Researcher: The target is a bacterial ACT domain-containing protein. Its site spans several strands and the neighbouring helices and loops.

Target sequence: MKLKQLSVFLENSPGRLYEATHALGEVGINLRSLSICDTAGFGVLRILVSDVVKARRVIMEKQLPARVDDVVAIEIDDTPGSLANSVLKLFLENRVNVDYMYALAGTGSSGKAVMVFRFSDNDQAIALLQKNGIKILDAESFGIHDNPGQI

Starting minibinder, 69 residues: MSPERKELVEFIEIMIDSFPDENDRKEGKELLEKIKNSKDLLQIVKEMYPLFRQGKIKEPIEVQKRYAQ

Predicted structure:
């Protein structure tokens, strides 16, 4: 129910984004999604990858700070106002705090969009989403495997 | 704590966890708890980041002491 996201802390520089993505590509790690945004004068690269443990190790070997975060992906109607009216209002009414969120283009079923969230309390949010019949996506939905077949 | 500040704290923790010496890691985490709400947090990150990139982790403890006092 939670996805593993790699978060990479970058200087605001185009070369750093290339460095991070090139390093992952060289070891055969597929990027299933990618988002970057500024925070406090740095860029944070947020990616869903096929092998998050290997990805973090590769990035840290390049001396780029990286962490694995738990995130929650949900499917919503891809219509005007659906995010605000069906999801964000529910979070507001139940005092669920969102640390950040981003959309995944082209990943939902027909007429649906996929949103990725990190909540201040992911378990609280998951329970609320399930109670309200909101579809939570798993790693299989993206072809993202948290160590499939690993012992 | 704001999401932006929380994220700075989380990345400082990553840089502290990269210290090879266990006492330095412990001291760094204790210092971080004292300063996590300080207005100086961003400046500390700006000073630590290039040292992390260069593999000069020992200096972050010295920098932390400067901002904690």
């Amino acid at each position: 129910m939670k996805l593993k996201q790699l978060s990479v802390f970058l200087e605001n520089s185009p070369g750093r984004l290339y460095e991070a993505t090139h390093a992952l590509g060289e070891v055969g790690i597929n990027l299933r999604s990618l988002s970057i945004c500024d925070t406090a004068g740095f860029g944070v690269l947020r990616i869903l990858v096929s092998d998050v443990v290997k990805a973090r190790r590769v990035i840290m070997e390049k001396q780029l700070p990286a962490r694995v975060d738990d995130v929650v992906a949900i499917e919503i109607d891809d219509t005007p106002g659906s995010l605000a009216n069906s999801v964000l209002k529910l979070f507001l009414e139940n005092r669920v705090n969102v640390d950040y969120m981003y959309a995944l283009a082209g990943t939902g079923s027909s007429g649906k969009a996929v949103m990725v969230f990190r909540f201040s309390d992911n378990d609280q949010a998951i329970a609320l989403l399930q109670k309200n019949g909101i579809k939570i996506l798993d790693a299989e939905s993206f072809g993202i495997h948290d160590n499939p077949g690993q012992i | 704590m704001s999401p932006e500040r929380k994220e700075l704290v989380e990345f400082i923790e990553i840089m502290i966890d990269s210290f090879p010496d266990e006492n330095d890691r412990k001291e760094g985490k204790e210092l971080l708890e004292k300063i996590k709400n300080s207005k100086d947090l961003l400046q500390i990150v700006k000073e630590m980041y290039p040292l992390f990139r260069q593999g000069k982790i020992k200096e972050p403890i010295e920098v932390q002491k400067r901002y904690a006092q």

Modeller: The binder meets this site with helices 1 and 3. All structures and binding outcomes here are computed predictions, not laboratory measurements. Each mutant is built on, and compared with, the best design so far, the reference.

Researcher: What does Pro50→Lys do in binder helix 3, where the proline makes no lasting target contact?

Modeller: Predicted affinity rises, and this becomes the reference. Lysine makes no lasting contact either, so the benefit may come from removing a helix-disrupting proline.

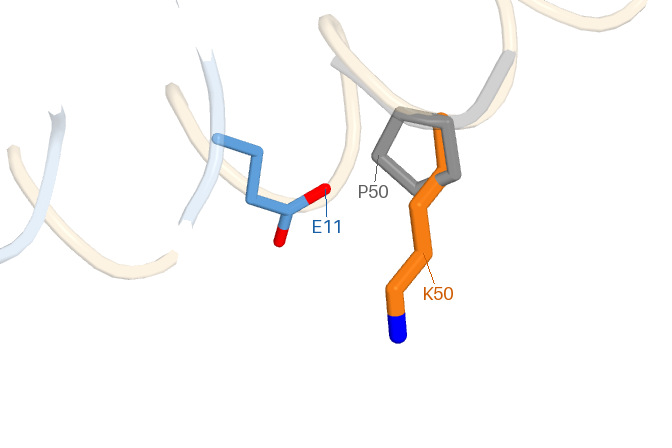
Pro50→Lys is shown near target Glu11, with the old side chain gray, the new one orange and target residues blue. These views use one predicted model apiece and draw its polar contacts as dashes; only those that persist from model to model count as bonds in the text.

Researcher: And Tyr49→Arg? The tyrosine rests against target Phe9, Leu10, Glu11, Phe42 and Pro65, and hydrogen-bonds to Glu11's backbone.

Modeller: It is expected to hurt badly, and the binder has no reliable placement. Flexible, charged arginine probably cannot replace a ring on this largely hydrophobic patch.

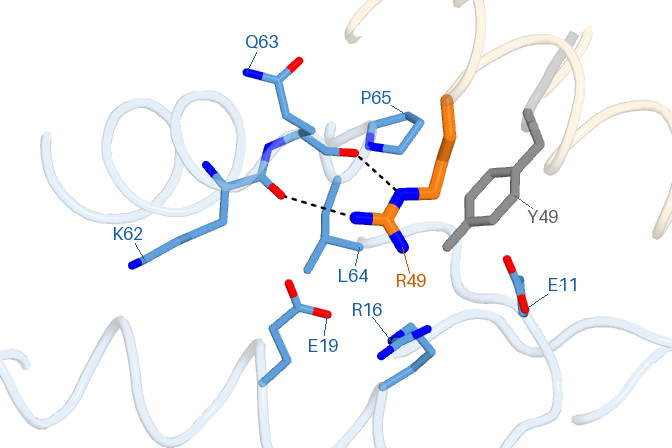
Tyr49→Arg is shown with target Glu11, Leu64 and Pro65.

Researcher: What about Lys50→Tyr with Arg53→Tyr? Binder Lys50 has no stable partner, while Arg53 forms a salt bridge with target Glu19 and hydrogen-bonds to the Lys62 and Gln63 backbones.

Modeller: Predicted affinity falls sharply. The binder sits differently, its Tyr50 touching target Gln63 and its Tyr53 disengaged. Losing arginine's polar contacts may contribute, but the two effects cannot be separated.

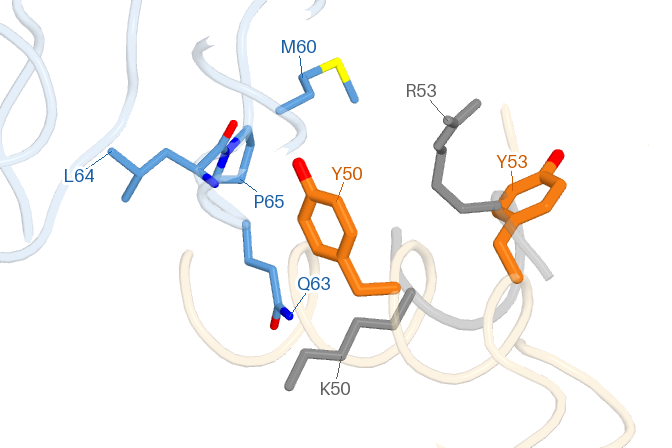
Lys50→Tyr and Arg53→Tyr appear near target Gln63 and Leu64, with the old binder overlaid on the new pose.

Researcher: How do Glu7→Ala and Phe11→Tyr fare in helix 1? The glutamate hydrogen-bonds to target Thr39 and pairs with Arg46; the phenylalanine's target contacts include Phe9, Val44 and Pro65.

Modeller: Together they are predicted to be very harmful. No dependable pose emerges. The removed salt bridge or the added hydroxyl could be responsible.

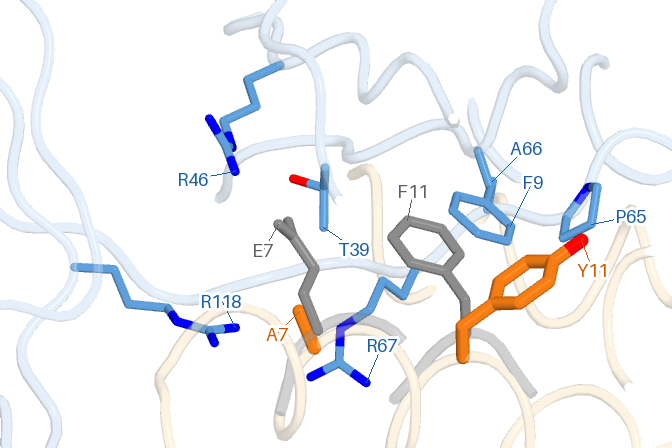
Phe11→Tyr and Glu7→Ala are overlaid on the earlier pose near target Phe9, Thr39 and Arg46.

Researcher: And Glu4→Gln with Lys50→Gln? The glutamate touches target Thr39 and hydrogen-bonds to Ala40's backbone; the lysine has no regular partner.

Modeller: Predicted affinity hardly moves, so the reference stays. Binder Gln4 only grazes target Thr39, and Gln50 brushes target Glu11, suggesting that the backbone bond is dispensable.

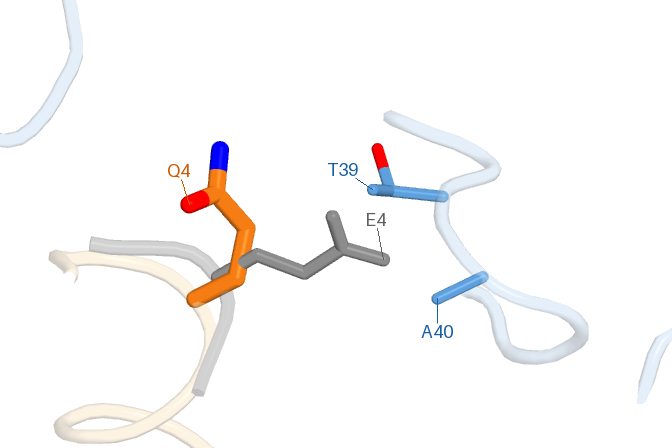
Glu4→Gln is shown beside target Thr39 and Ala40.

Researcher: What of Lys6→Tyr? The lysine forms a salt bridge with target Asp99, close to the similarly charged Arg118.

Modeller: It is predicted to impair binding severely, leaving the pose uncertain. That bridge may help anchor this reference, and tyrosine lacks the necessary charge.

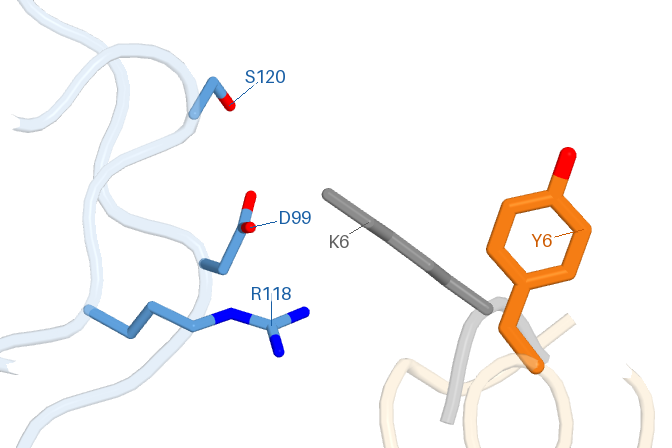
Lys6→Tyr is shown with target Asp99, Arg118 and Ser120.

Researcher: How about Leu8→Tyr with Asn37→Gly? The leucine touches target Phe9 and Ala40; the asparagine lies in a loop without lasting target contact.

Modeller: Predicted affinity rises greatly, and both changes enter the reference. Binder Tyr8 lies against target Thr39 and Ala40, while Gly37 stays unengaged. The binder shifts: its Glu10 pairs with target Arg46, its Phe11 reaches target Phe42, and its Lys6 leaves target Asp99. The larger ring may favor this seating, though glycine could also help by relaxing the loop.

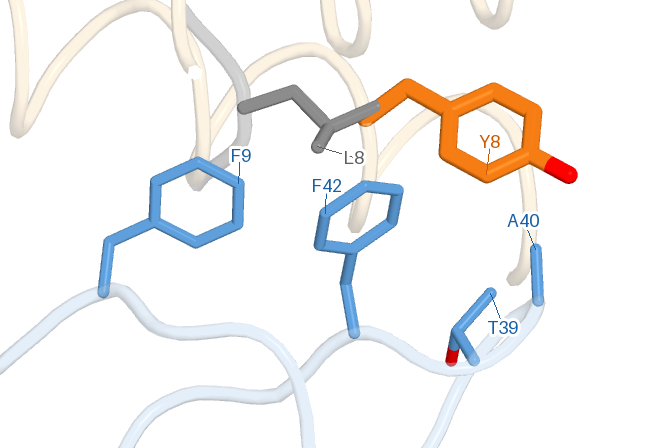
Leu8→Tyr is shown with target Phe9, Thr39, Ala40 and Phe42.

Researcher: What does Ser18→Lys do? The serine nestles against target Met60 and Pro65 and hydrogen-bonds to Ala66's backbone.

Modeller: It is expected to hurt greatly. Lysine keeps only the Met60 contact, and the binder shifts, regaining the bridge to target Asp99 but losing Glu10's bridge to target Arg46. This spot probably suits a small polar side chain.

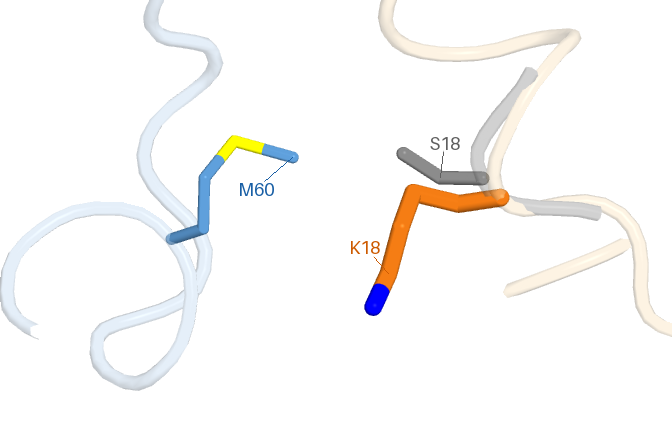
Ser18→Lys appears beside target Met60, with the old binder overlaid on the new pose.

Researcher: And Phe11→Tyr with Asp21→Glu? The ring now touches target Phe9, Thr39, Phe42, Gly43 and Val44; the loop aspartate has no persistent target partner.

Modeller: Predicted affinity drops steeply. Without a trustworthy pose, contacts cannot explain the loss or assign it to either change.

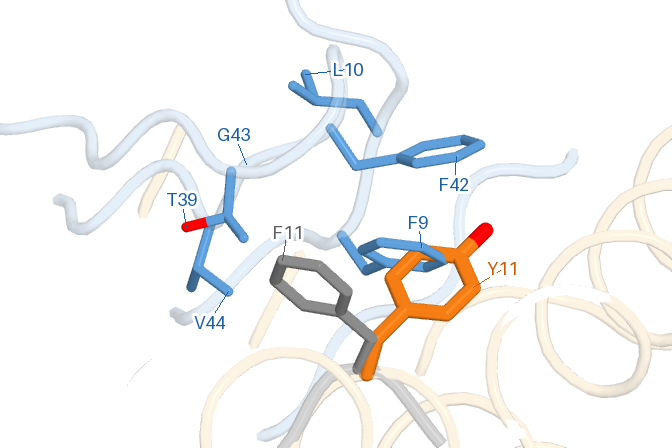
Phe11→Tyr is overlaid on the earlier pose near target Phe9, Phe42 and Val44.

Researcher: What about Glu4→Asp, shortening a side chain that touches target Thr39?

Modeller: It is predicted to be harmless, but is not kept. Aspartate makes the same contact, so length seems unimportant here.

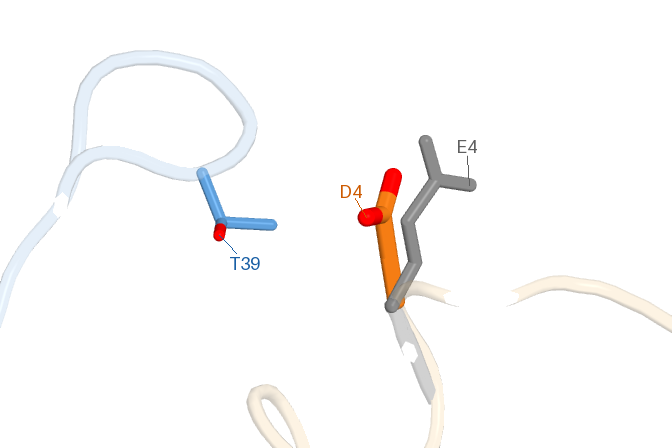
Glu4→Asp is shown beside target Thr39.

Researcher: And Phe11→Tyr with Ser38→His? The phenylalanine still lies among target Phe9, Phe42 and Val44; the loop serine holds no target contact.

Modeller: This pair is predicted to improve binding and joins the reference. Binder Tyr11 retains most of the ring's packing and adds hydrogen bonds to the target backbone at Thr39 and Phe42. Binder Glu10 gains a bridge to target Arg67, while His38 remains unengaged. The hydroxyl plausibly helps, but the same tyrosine appears in two poorly faring mutants, so its partner changes seem to matter.

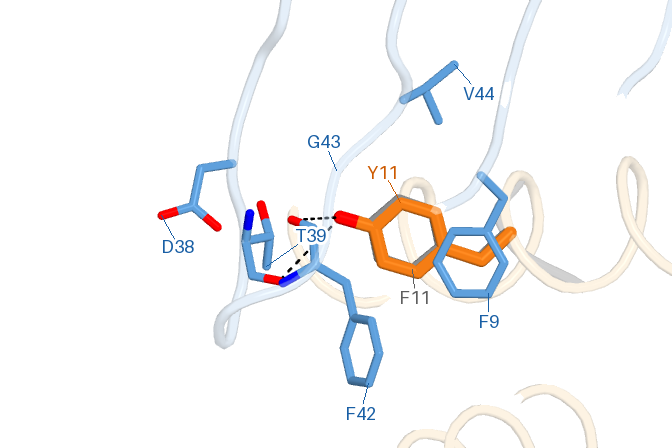
Phe11→Tyr is shown with target Phe9, Thr39, Phe42 and Val44.

Researcher: How do Glu13→Asp and Tyr49→Gln fare? The glutamate pairs with target Arg67; the tyrosine covers target Phe9, Leu10 and Phe42 and hydrogen-bonds to Glu11.

Modeller: Predicted affinity falls a long way. The pose shifts, and binder Asp13 keeps the salt bridge, but Gln49 merely skims target Glu11 and Phe42. Lost aromatic packing is the likelier cause, consistent with Tyr49→Arg.

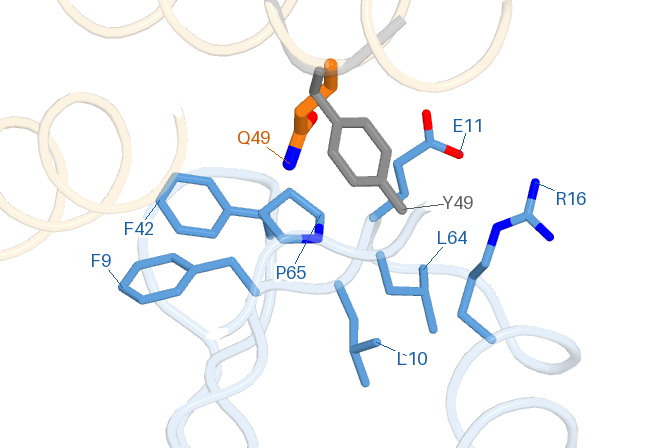
Tyr49→Gln is shown with target Phe9, Leu10, Glu11 and Phe42.

Researcher: What about Glu7→Tyr with Lys46→Tyr? The old residues touch target Thr39 and Phe42, respectively.

Modeller: The combination is predicted to be very harmful. No convincing placement remains. Two bulky rings might crowd the interface, though neither can be singled out.

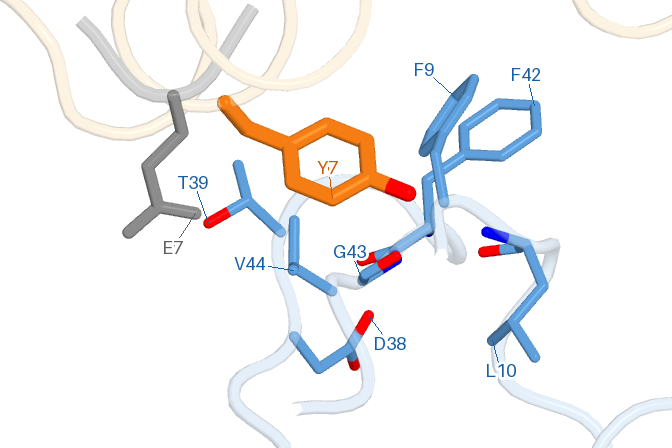
Glu7→Tyr is overlaid on the earlier pose near target Thr39, Phe42 and Val44.

Researcher: And Tyr11→Trp, replacing the residue that hydrogen-bonds to the target's Thr39 and Phe42 backbones?

Modeller: Predicted affinity stays level, and the reference keeps tyrosine. Tryptophan rests against target Phe9, Thr39 and Phe42 without those bonds, and binder Tyr8 loses its contacts. The broader ring may compensate.

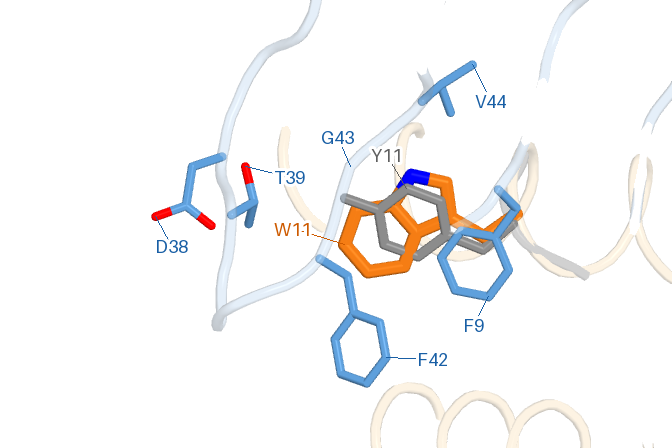
Tyr11→Trp is shown with target Phe9, Thr39 and Phe42.

Researcher: What does Arg53→Thr do? The arginine bonds with target Glu19 and the Lys62 and Gln63 backbones and touches Leu64, but lies near positively charged Arg16.

Modeller: It is expected to make little difference and is not kept. Threonine only brushes target Arg16, Gln63 and Leu64, while binder Phe52 gains contact with that leucine. This packing and reduced charge repulsion may offset the lost bonds.

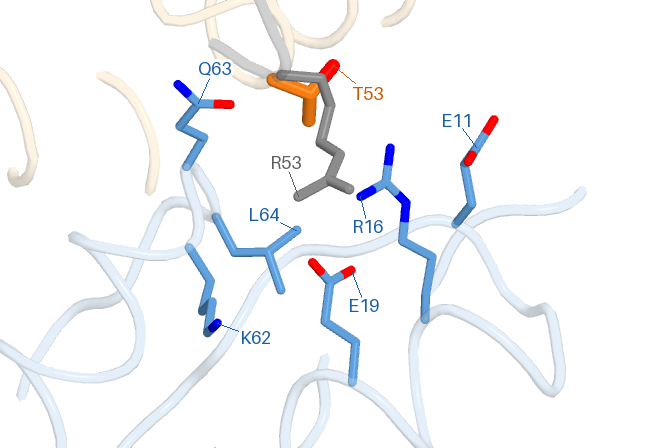
Arg53→Thr is shown with target Arg16, Glu19, Gln63 and Leu64.

Researcher: And Arg53→His, starting from those same contacts?

Modeller: Predicted affinity falls. Histidine leans on and hydrogen-bonds to target Arg16, but loses arginine's other partners. Unlike threonine, it apparently brings no compensating packing elsewhere.

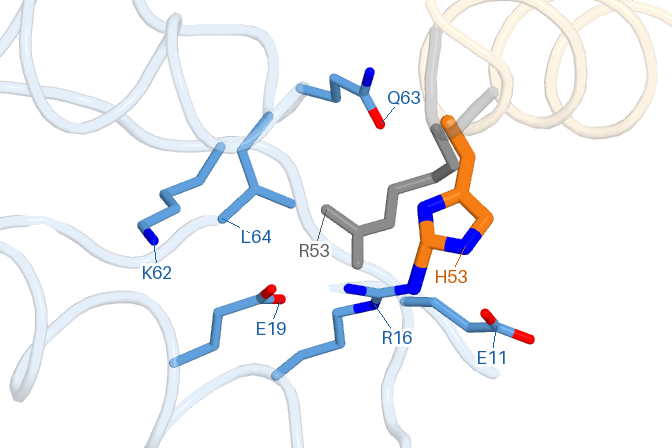
Arg53→His is shown with target Arg16, Glu19 and Gln63.

Researcher: What of Glu4→Val, removing the charge against target Thr39?

Modeller: Predicted binding is essentially unchanged, and the reference stands. Valine also touches Thr39, so this contact seems not to need a charge.

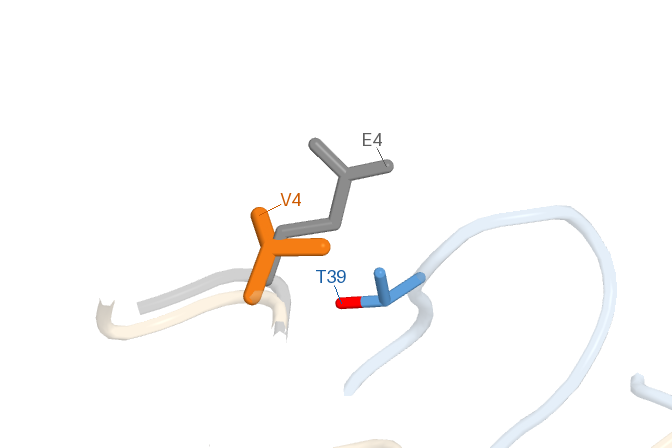
Glu4→Val is shown beside target Thr39.

Researcher: How about Leu42→Asp with Arg53→Met? Binder Leu42 touches target Ala40 and Phe42, and the arginine has its bonds to target Glu19, Lys62 and Gln63.

Modeller: They are predicted to impair binding greatly. Aspartate disengages, and methionine keeps only target Leu64. Binder Glu10 and Asp17 lose their bridges to target Arg67, with Asp17 turning to target Arg56. A charge facing a hydrophobic patch is a plausible cause, but both changes may contribute.

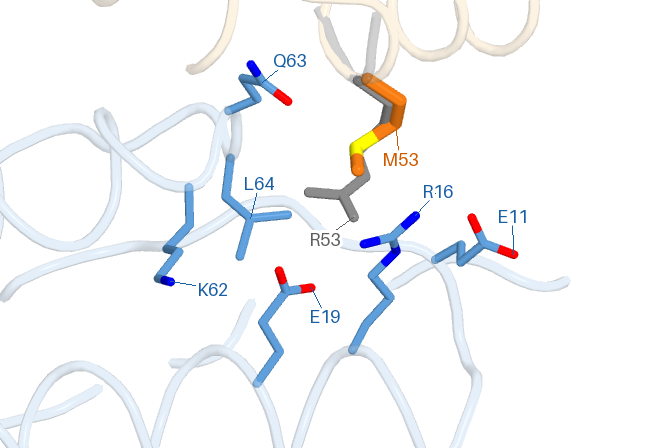
Arg53→Met is shown with target Glu19, Gln63 and Leu64.

Researcher: Which design is best overall?

Modeller: The one carrying Leu8→Tyr, Phe11→Tyr, Asn37→Gly, Ser38→His and Pro50→Lys. Its predicted binding is far better than the starting design's, and its interface is confidently modelled.

Its sequence: MSPERKEYVEYIEIMIDSFPDENDRKEGKELLEKIKGHKDLLQIVKEMYKLFRQGKIKEPIEVQKRYAQ

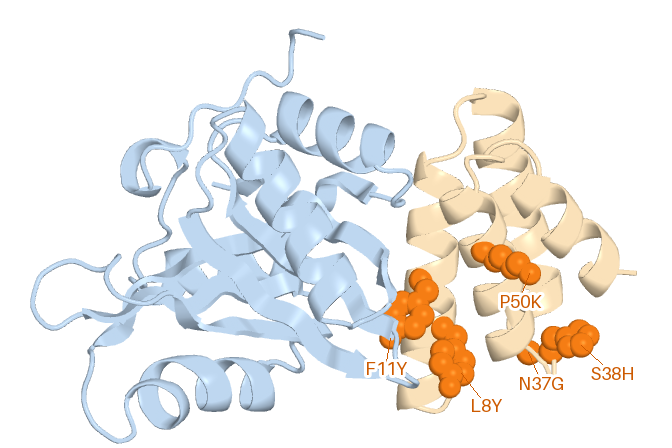
The final complex shows the target in pale blue, the binder in pale orange and the changed side chains as orange spheres.

Researcher: What does this target want from a binder?

Modeller: The predictions favor aromatic rings around target Phe9 and Phe42: tyrosine at binder position 49, and tyrosine or tryptophan at 11, depending on the surrounding sequence. Tyrosine offers both packing and hydrogen bonds to the target backbone. Binder Ile14, Met15, Leu42, Val45 and Phe52 extend the hydrophobic face, and Tyr8 is favored together with Gly37.

Around that core, the best model has binder Glu10, Glu13 and Asp17 pairing with target Arg67, Glu10 also reaching target Arg46, and a small hydrogen-bonding serine at 18. Binder position 4 is tolerant, 50 prefers lysine to proline, and 53 accepts arginine or threonine better than histidine.

The predictions argue against losing the ring at 49, putting lysine at 18, or replacing binder Lys6 with tyrosine while it pairs with target Asp99. Less certainly, since the changes come in pairs, they discourage an acid at binder position 42 and extra rings at 7 and 46.